Reshaping a minibinder against a YqaJ viral recombinase domain-containing protein

The surface covered by this binder, on a bacterial YqaJ viral recombinase domain-containing protein, was part helix and part loop. The helices presented aromatic and aliphatic side chains mixed with charged ones, and most of the loop residues came from near the start of the chain.

The target sequence was: MQVTESPILFRDEGMRTACSPDGLCSDGRGLELKCPFTSRDFMKFRLGGFEAIKAAYMAQVQFSMWVTGKDAWYFANYDPRMKREGIHHVVVERDNKYMSDFNEMVPEFISKMDESLAEIGFTFGEQWK

The 65-residue minibinder began as: GIVLRIVIPDEDGNTKFIVELDEDGEPSFIFYDKKKRPALFASLINGRPIVTFIPVDEDELRELD

Folding the sequences together gives this model.
């Protein structure tokens, strides 16, 4: 499997939501790559697999799938200190509960954001001229 | 530094949404989950307010594990 660098990816042509995958894989999946601070944390992920993914990172990966529309994502840890097998990954599949939550949350966030910008006098899009 | 902060609470009075301006006038936006952790983040990219996800570093470890 080959991995290429990813640019910032937008959900749609409105360009209001985006993600920055760590890579794009030749099978069409995205990649989220973490370098745990300690080898102990790397081993916890390697032994615990999917169940050891921290909630914040799970939400990040699910949001990336929400933005891109992809059905699955690689979540990997890399530890250059390991003598052998210093990379380990699991496949995270799209979770419709997360998708439903983002479908509700993101429009509300954008609405609140745009209202606050208007209140302080910032006009959406003017900074692009 | 932050020179302006607007806080919008939810129906229970907990912080739900924050808008901050820095000294250069650049806004940032934080939308909190029910645990008061940031869940969604937005900032200006080429002058457009764009929503992304930035995981909060909660190495508030393991106490709850």
């Amino acid at each position: 499997m080959q991995v290429t660098e990813s640019p910032i990816l937008f959900r749609d042509e409105g360009m209001r939501t985006a993600c920055s995958p760590d890579g794009l894989c030749s099978d069409g999946r995205g990649l989220e790559l973490k370098c745990p601070f300690t080898s102990r944390d790397f081993m916890k992920f390697r032994l615990g697999g999917f169940e050891a993914i921290k909630a914040a990172y799970m939400a990040q990966v699910q949001f990336s799938m929400w933005v891109t529309g992809k059905d699955a994502w690689y979540f990997a840890n890399y530890d250059p200190r390991m003598k052998r097998e210093g990379i380990h990954h699991v496949v995270v599949e799209r979770d419709n509960k997360y998708m439903s939550d983002f479908n509700e949350m993101v429009p509300e966030f954008i609405s609140k954001m745009d209202e606050s910008l208007a209140e302080i006098g910032f006009t959406f899009g003017e900074q692009w001229k | 530094g932050i020179v302006l902060r607007i806080v919008i609470p939810d129906e229970d009075g907990n912080t739900k949404f924050i808008v901050e301006l820095d000294e250069d006038g650049e806004p940032s936006f934080i939308f909190y989950d029910k645990k008061k952790r940031p869940a969604l983040f937005a900032s200006l990219i080429n002058g457009r307010p764009i929503v992304t996800f930035i995981p909060v570093d909660e190495d508030e470890l393991r106490e709850l594990d």

All structures and outcomes described here were predicted by computation, and none was measured in an experiment. Each mutant was built from, and compared with, the best design up to that point, called the reference. Replacements were always in the binder.

Mutant 1. Phe41Leu and Ile50Met, in strands 4 and 5, were predicted to be damaging. Both positions stayed hydrophobic but changed shape. Neither this mutant nor the starting design could be placed reliably on the target, so contacts offered no explanation.

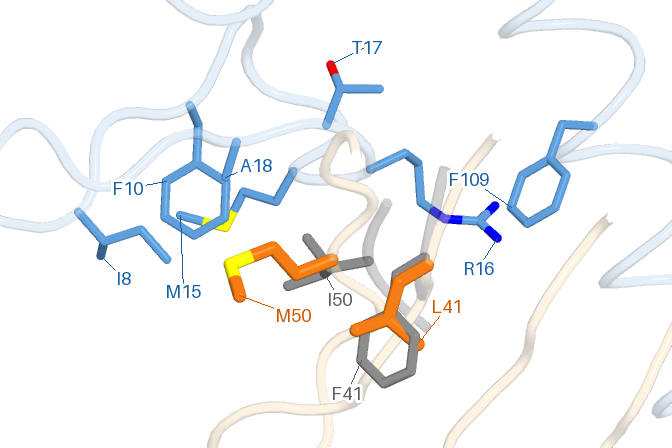
Ile50Met and Phe41Leu with target Phe10, Arg16, Thr17 and Phe109; in close-ups, old side chains are gray, new ones orange and target residues blue. Each close-up shows one of several predicted models, with close polar atoms joined by dashes; a bond that most other predictions lack is treated as absent in the text.

Mutant 2. Ile30Phe in strand 3, with Pro49Asn and Val51Asp in strand 5, was also predicted to be damaging. Strand 5 became more polar and gained a charge, but the binding arrangement remained uncertain.

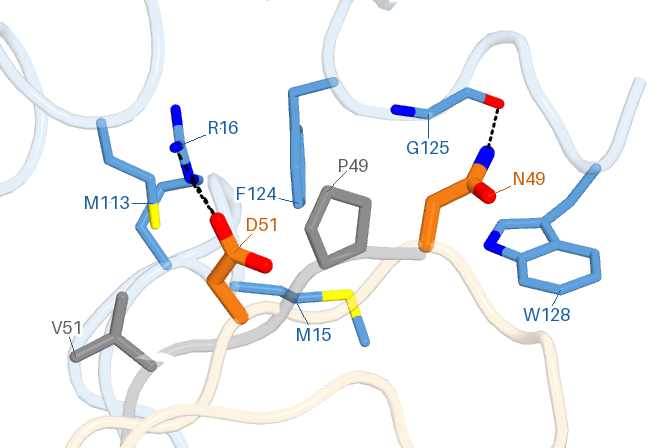
Val51Asp and Pro49Asn with target Met15, Arg16 and Met113, the old binder overlaid on the new pose.

Mutant 3. Pairing Leu40Val in strand 4 with Pro49Gln in strand 5 was damaging in the prediction. One shortened a hydrophobic side chain and the other added an amide, with no trustworthy pose to show which mattered.

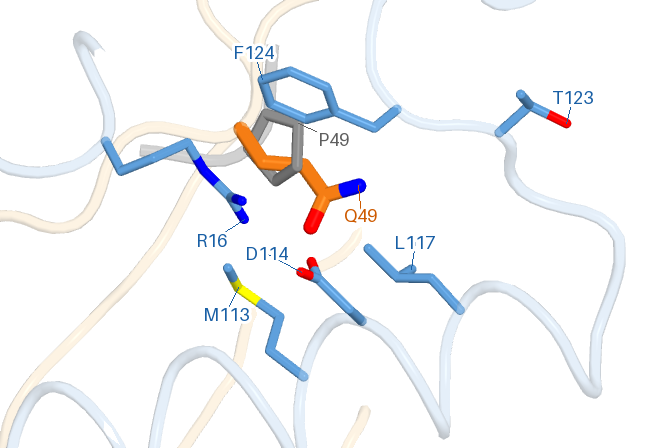
Pro49Gln with target Arg16, Met113 and Leu117.

Mutant 4. Phe29Met in strand 3, Pro49Ala in strand 5 and Phe53Leu in the following loop were together predicted to be damaging. Two aromatic rings were lost, but the binder's placement was again too uncertain to interpret.

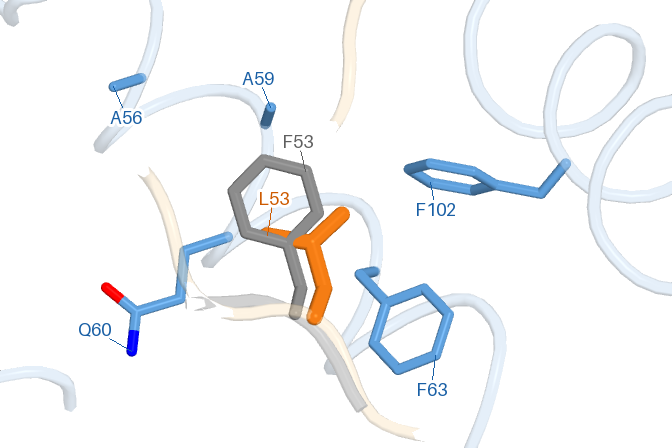
Phe53Leu with target Ala59, Gln60 and Phe63.

Mutant 5. Pro38Leu in strand 4 and Pro55Tyr in the loop after strand 5 were predicted to be strongly advantageous, and this mutant became the reference. The binder now had a well-defined pose, with Leu38 against target Tyr98, Asp101 and Met105. Tyr55 made no consistent contact here, although later comparisons placed it against target Ala56 and Tyr57. Proline lacks the backbone NH used in strand pairing, so leucine may have steadied the sheet while adding hydrophobic surface, but neither replacement was tested alone.

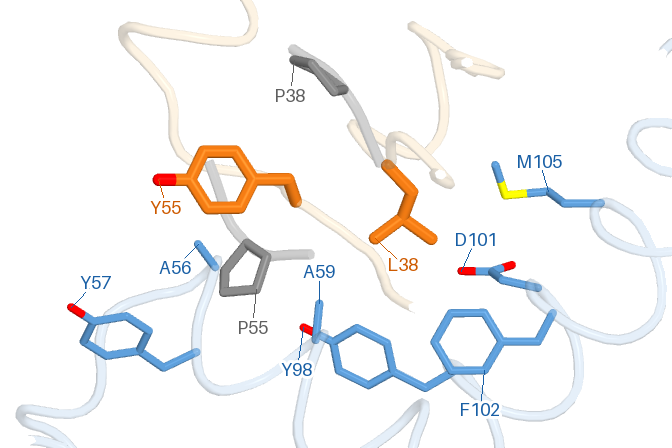
Pro55Tyr and Pro38Leu with target Ala56, Tyr57, Tyr98, Asp101 and Met105.

Mutant 6. Leu38Arg and Leu40Gly in strand 4, plus the loop replacement Phe53Asp, were predicted to be severely damaging. Leu40 had nestled among target Phe102, Met105, Val106 and Phe109, whereas glycine only grazed Phe109. Arg38 formed a salt bridge with target Asp101, and Asp53 a hydrogen bond with target Gln60, but these apparently could not make up for the lost hydrophobic packing.

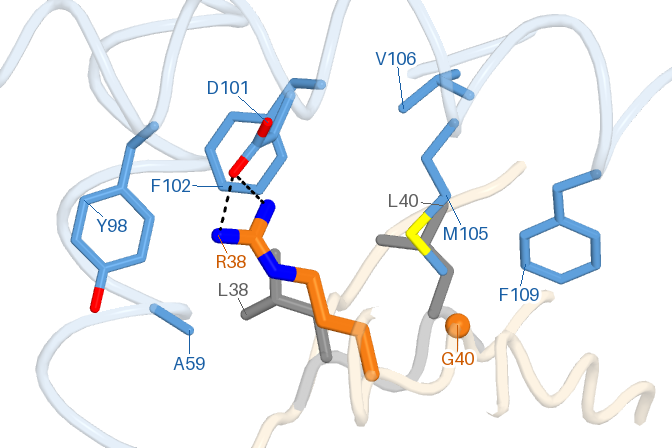
Leu38Arg and Leu40Gly with target Asp101, Phe102, Met105 and Phe109.

Mutant 7. Val19Ile, in strand 2, was predicted to be advantageous and was carried forward. Both side chains merely brushed target Ser116, and binder Arg48 lost its packing against target Trp128, so the contacts did not explain the gain.

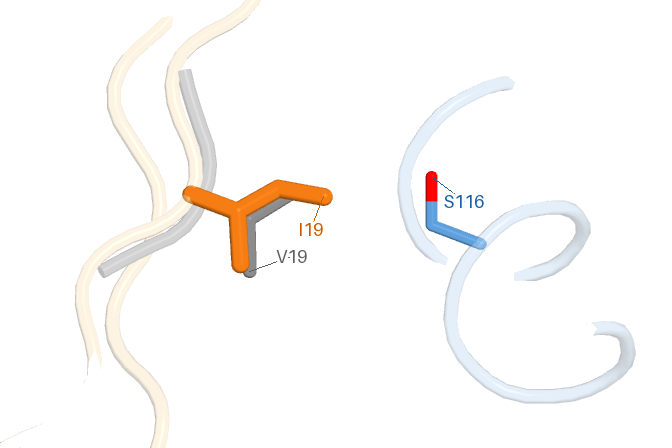
Val19Ile with target Ser116.

Mutant 8. The loop replacement Ile54Thr was predicted to be damaging. Isoleucine had hardly reached target Gln60, while threonine hydrogen-bonded to that residue's backbone and lay against target Ala59, Phe63 and Phe102. The added contacts left the setback unexplained.

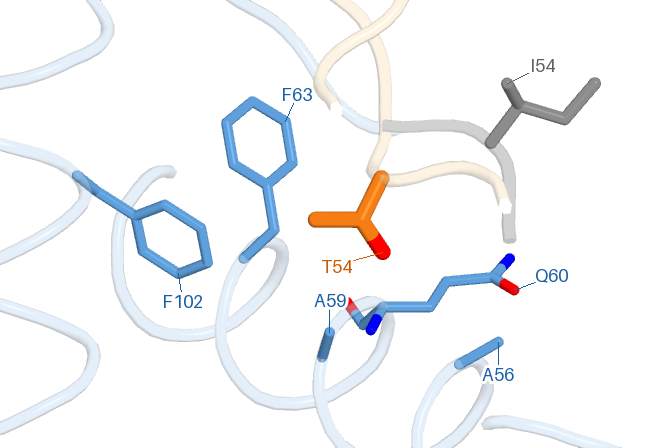
Ile54Thr with target Ala59, Gln60, Phe63 and Phe102, the old binder overlaid on the new pose.

Mutant 9. For Phe31Val in strand 3 with Ala42Thr in strand 4, the predicted effect was severely damaging. Phe31 had covered target Met105, Glu108, Phe109 and Lys112, and Ala42 had sat against target Phe109 and Met113. The mutant had no reliable pose. Loss of the broad ring, a polar branch in a snug hydrophobic spot, or both could have been responsible.

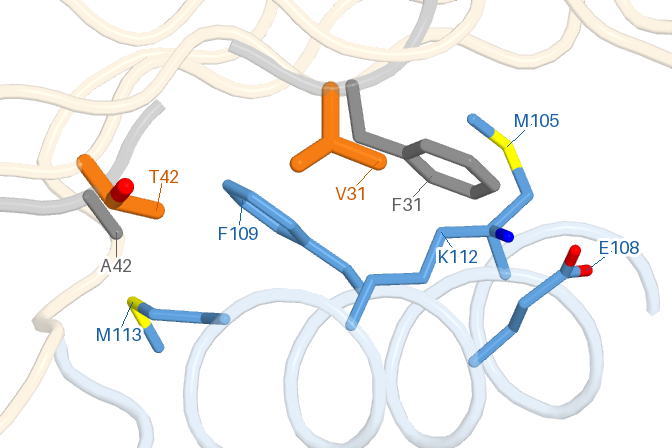
Phe31Val and Ala42Thr with target Met105, Phe109 and Met113, the mutant overlaid on the earlier design's pose.

Mutant 10. On its own, Ile50Phe in strand 5 was predicted to be severely damaging. Isoleucine had fitted against target loop residues Phe10, Arg16 and Thr17, and with phenylalanine the binder could no longer be placed with confidence. Both are hydrophobic, so this site probably depended on isoleucine's smaller, branched shape.

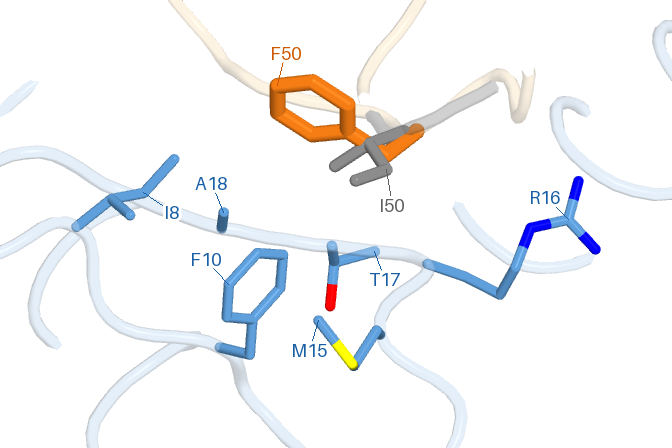
Ile50Phe with target Phe10, Arg16 and Thr17.

Mutant 11. Pro27Ile in strand 3, Ala42Gly in strand 4 and the loop reversion Tyr55Pro were predicted to be advantageous, and all three entered the reference. Ile27 reached target Leu117, where proline had made no lasting contact. Pro55 kept tyrosine's contacts with target Ala56 and Tyr57 and added Gln60, while Gly42 loosened alanine's contact with target Phe109 and Met113. The new packing may have outweighed that loss, though the individual effects were not separated.

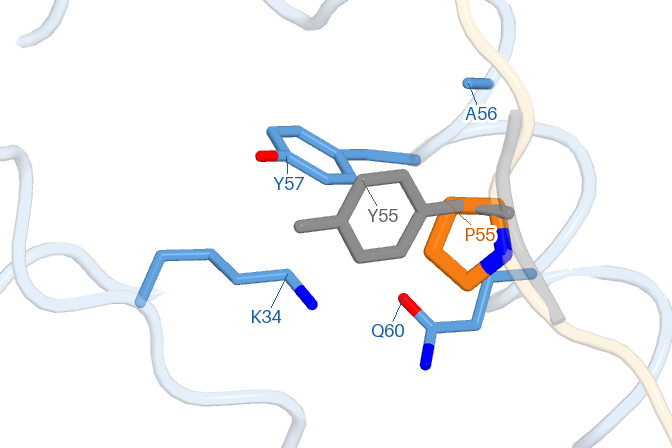
Tyr55Pro with target Ala56, Tyr57 and Gln60.

Mutant 12. Pro49Gln in strand 5 and Asp57Ile in the following loop came out as damaging in the prediction. Gln49 preserved proline's backbone hydrogen bond to target Arg16 and its packing against Met113 and Leu117, and added another hydrogen bond to Arg16. Ile57 lost aspartate's faint contact with target Ala56. The cost may have arisen elsewhere, as binder Ile27 separated from target Leu117 and binder Arg48 from target Met15.

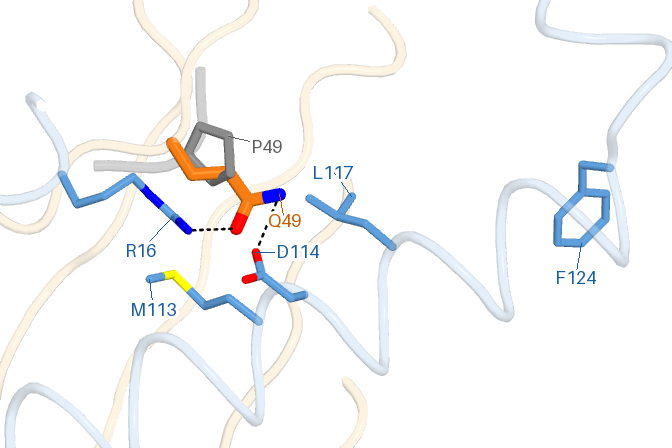
Pro49Gln with target Arg16, Met113, Asp114 and Leu117.

Mutant 13. Phe29Pro and Leu40Val, in strands 3 and 4, were predicted to be damaging. Position 29 kept target Phe109 and Met113 but lost Leu117. Position 40 kept target Phe102 and Phe109 but lost Phe63, Met105 and Val106. The smaller side chains probably left the hydrophobic face underfilled, and proline may also have disturbed its strand.

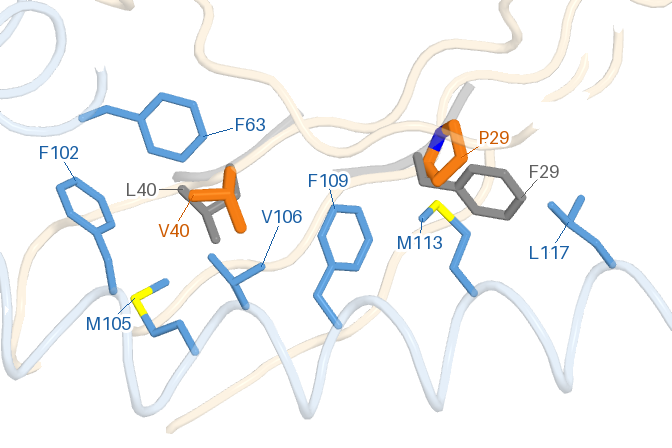
Leu40Val and Phe29Pro with target Phe63, Phe102, Phe109 and Leu117.

Mutant 14. Combining Ile19Ser in strand 2 with the loop replacements Asn46Gln and Pro55Asn was predicted to be damaging. Ser19 turned a marginal contact with target Ser116 into a hydrogen bond, and Asn55 bonded to target Gln60 but left Ala56. Gln46, like asparagine, only skimmed target Trp128. Binder Phe31 and Val51 lost target Lys112 and Ile110, respectively. Exposed hydrogen bonds compete with water, and these may have been worth less than the lost packing.

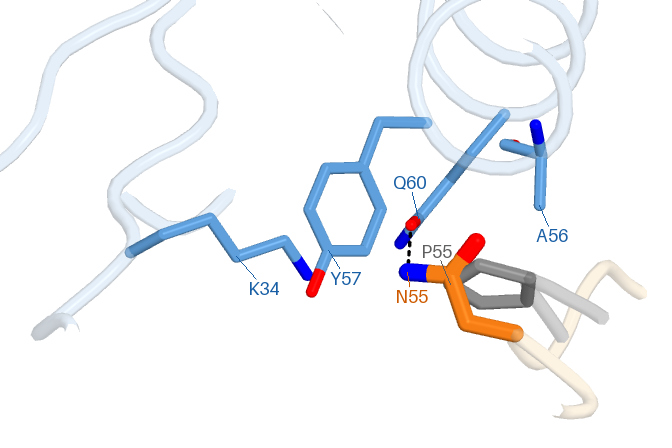
Pro55Asn with target Ala56, Tyr57 and Gln60.

Mutant 15. Phe17Leu in strand 2, Ile50Lys in strand 5 and Val56Lys in a loop were predicted to be severely damaging. No dependable pose remained. Phe17 had lain on a target helix and Ile50 on the target's loop, while Val56 had scarcely met target Ala56. Given the sensitivity of position 50 in mutant 10, a long, charged side chain there was a plausible cause, though not an isolated one.

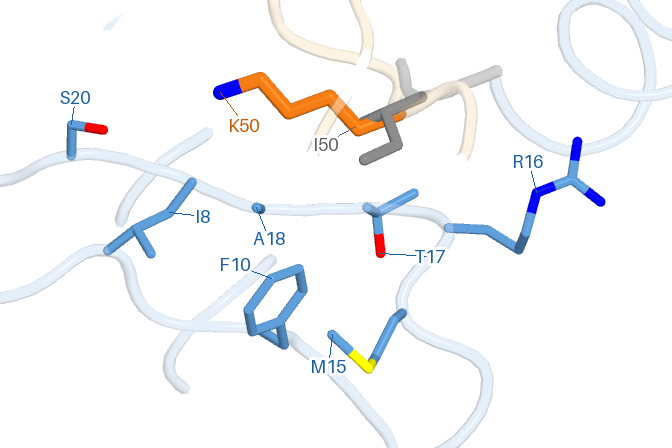
Ile50Lys with target Phe10, Arg16 and Thr17.

Mutant 16. Phe17Leu alone was predicted to be tolerated, with essentially no change, and the reference kept phenylalanine. Leucine held on to target Phe109 and Lys112 but fell short of Met113 and Ser116. The ring's extra reach therefore seemed dispensable, which pointed toward one or both lysines in mutant 15.

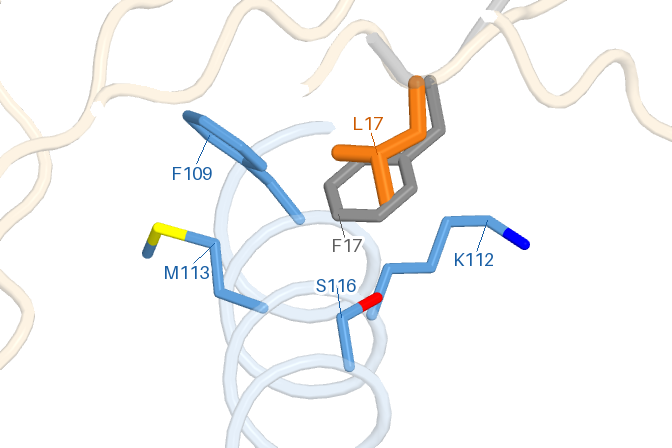
Phe17Leu with target Phe109, Lys112, Met113 and Ser116.

Mutant 17. Phe31His in strand 3 and Lys36Arg in the next loop were tolerated, about level with the reference in the prediction, and were not kept. Histidine retained contact with target Met105, Glu108 and Phe109, losing only Lys112. Arginine preserved lysine's packing and its salt bridge with target Glu104, and added one with Asp101. Keeping a flat ring and a positive charge appeared to be enough.

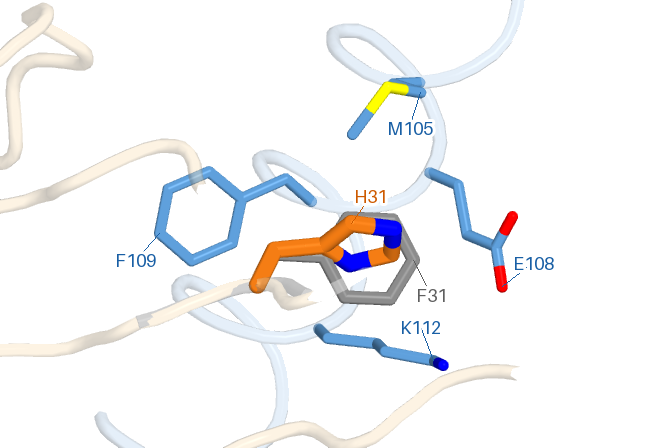
Phe31His with target Met105, Glu108, Phe109 and Lys112.

Mutant 18. When Phe31His was paired with Gly42Phe in strand 4, the predicted result was damaging. His31 packed much as before and hydrogen-bonded to the backbone of target Met105. Phe42 pressed against target Met113, which glycine had only grazed, but binder Phe17 lost target Met113 and Ser116, and binder Ile27 lost target Leu117. The bulky ring at position 42 may have wedged those strands away from the helix.

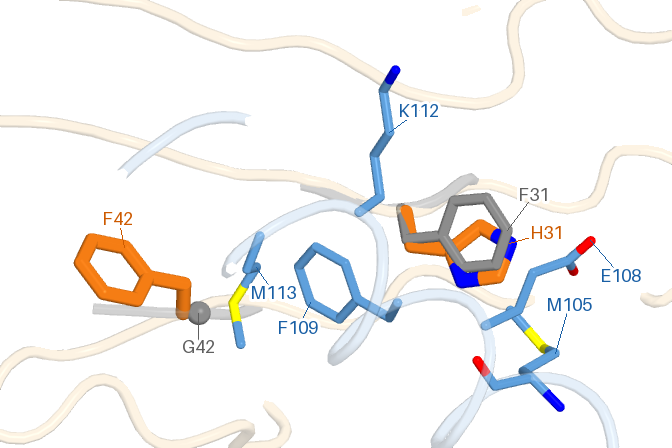
Phe31His and Gly42Phe with target Met105, Phe109 and Met113.

Mutant 19. Phe31Val in strand 3, with Lys36Asn and Phe53Ser in loops, was predicted to be severely damaging. Val31 retained only target Phe109. Asn36 traded lysine's packing and salt bridge for a hydrogen bond to target Lys97. Phe53 had rested on target Ala59, Gln60 and Phe63, whereas serine made only glancing contacts. Thinning three parts of the interface at once probably explained the size of the loss.

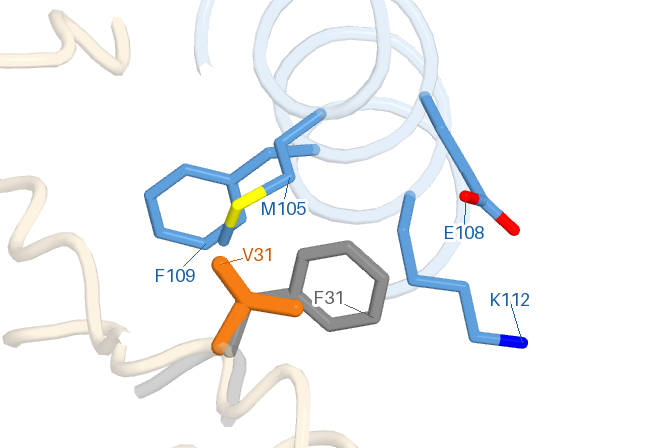
Phe31Val with target Met105, Glu108, Phe109 and Lys112.

The best design overall was mutant 11, which differed from the start by Val19Ile, Pro27Ile, Pro38Leu and Ala42Gly. Together these were predicted to be strongly advantageous, and the interface was modelled with confidence.

Its sequence was: GIVLRIVIPDEDGNTKFIIELDEDGEISFIFYDKKKRLALFGSLINGRPIVTFIPVDEDELRELD

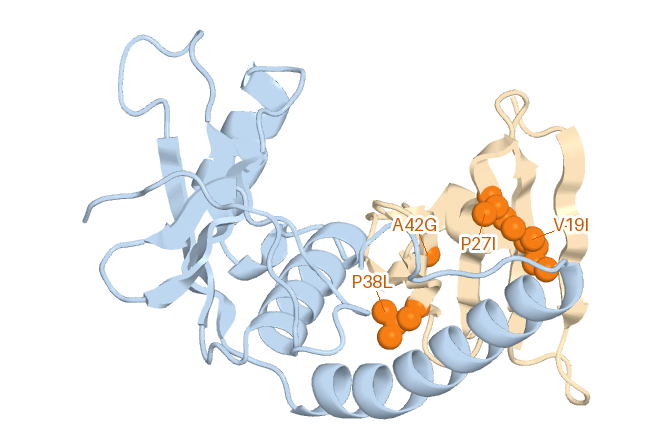
The whole final complex, with the target pale blue, the binder pale orange and side chains that differ from the start as orange spheres.

Against this target, the predictions favored a hydrophobic sheet face laid over target Phe102, Met105, Phe109, Met113 and Leu117. Binder Ile27, Phe29, Leu38 and Leu40 supplied much of it, along with a flat ring at position 31, phenylalanine or leucine at 17, and a small residue at 42. At the rim, lysine or arginine at binder position 36 complemented target Asp101 and Glu104.

They also favored a strand running along the target's loop, with binder Val51 making backbone hydrogen bonds to target Arg16 and Ala18, and binder Ile50 fitting against target Phe10. Beyond that strand, binder Phe53 and Pro55 provided nonpolar cover around target Gln60.

The predictions argued most directly against a bulky ring at binder position 50. Combined replacements also cautioned against charge there, proline at 29 or 38, bulk at 42, and smaller side chains at 31, 40 or 53. Mutants that gained hydrogen bonds or salt bridges while giving up hydrophobic packing generally fared worse.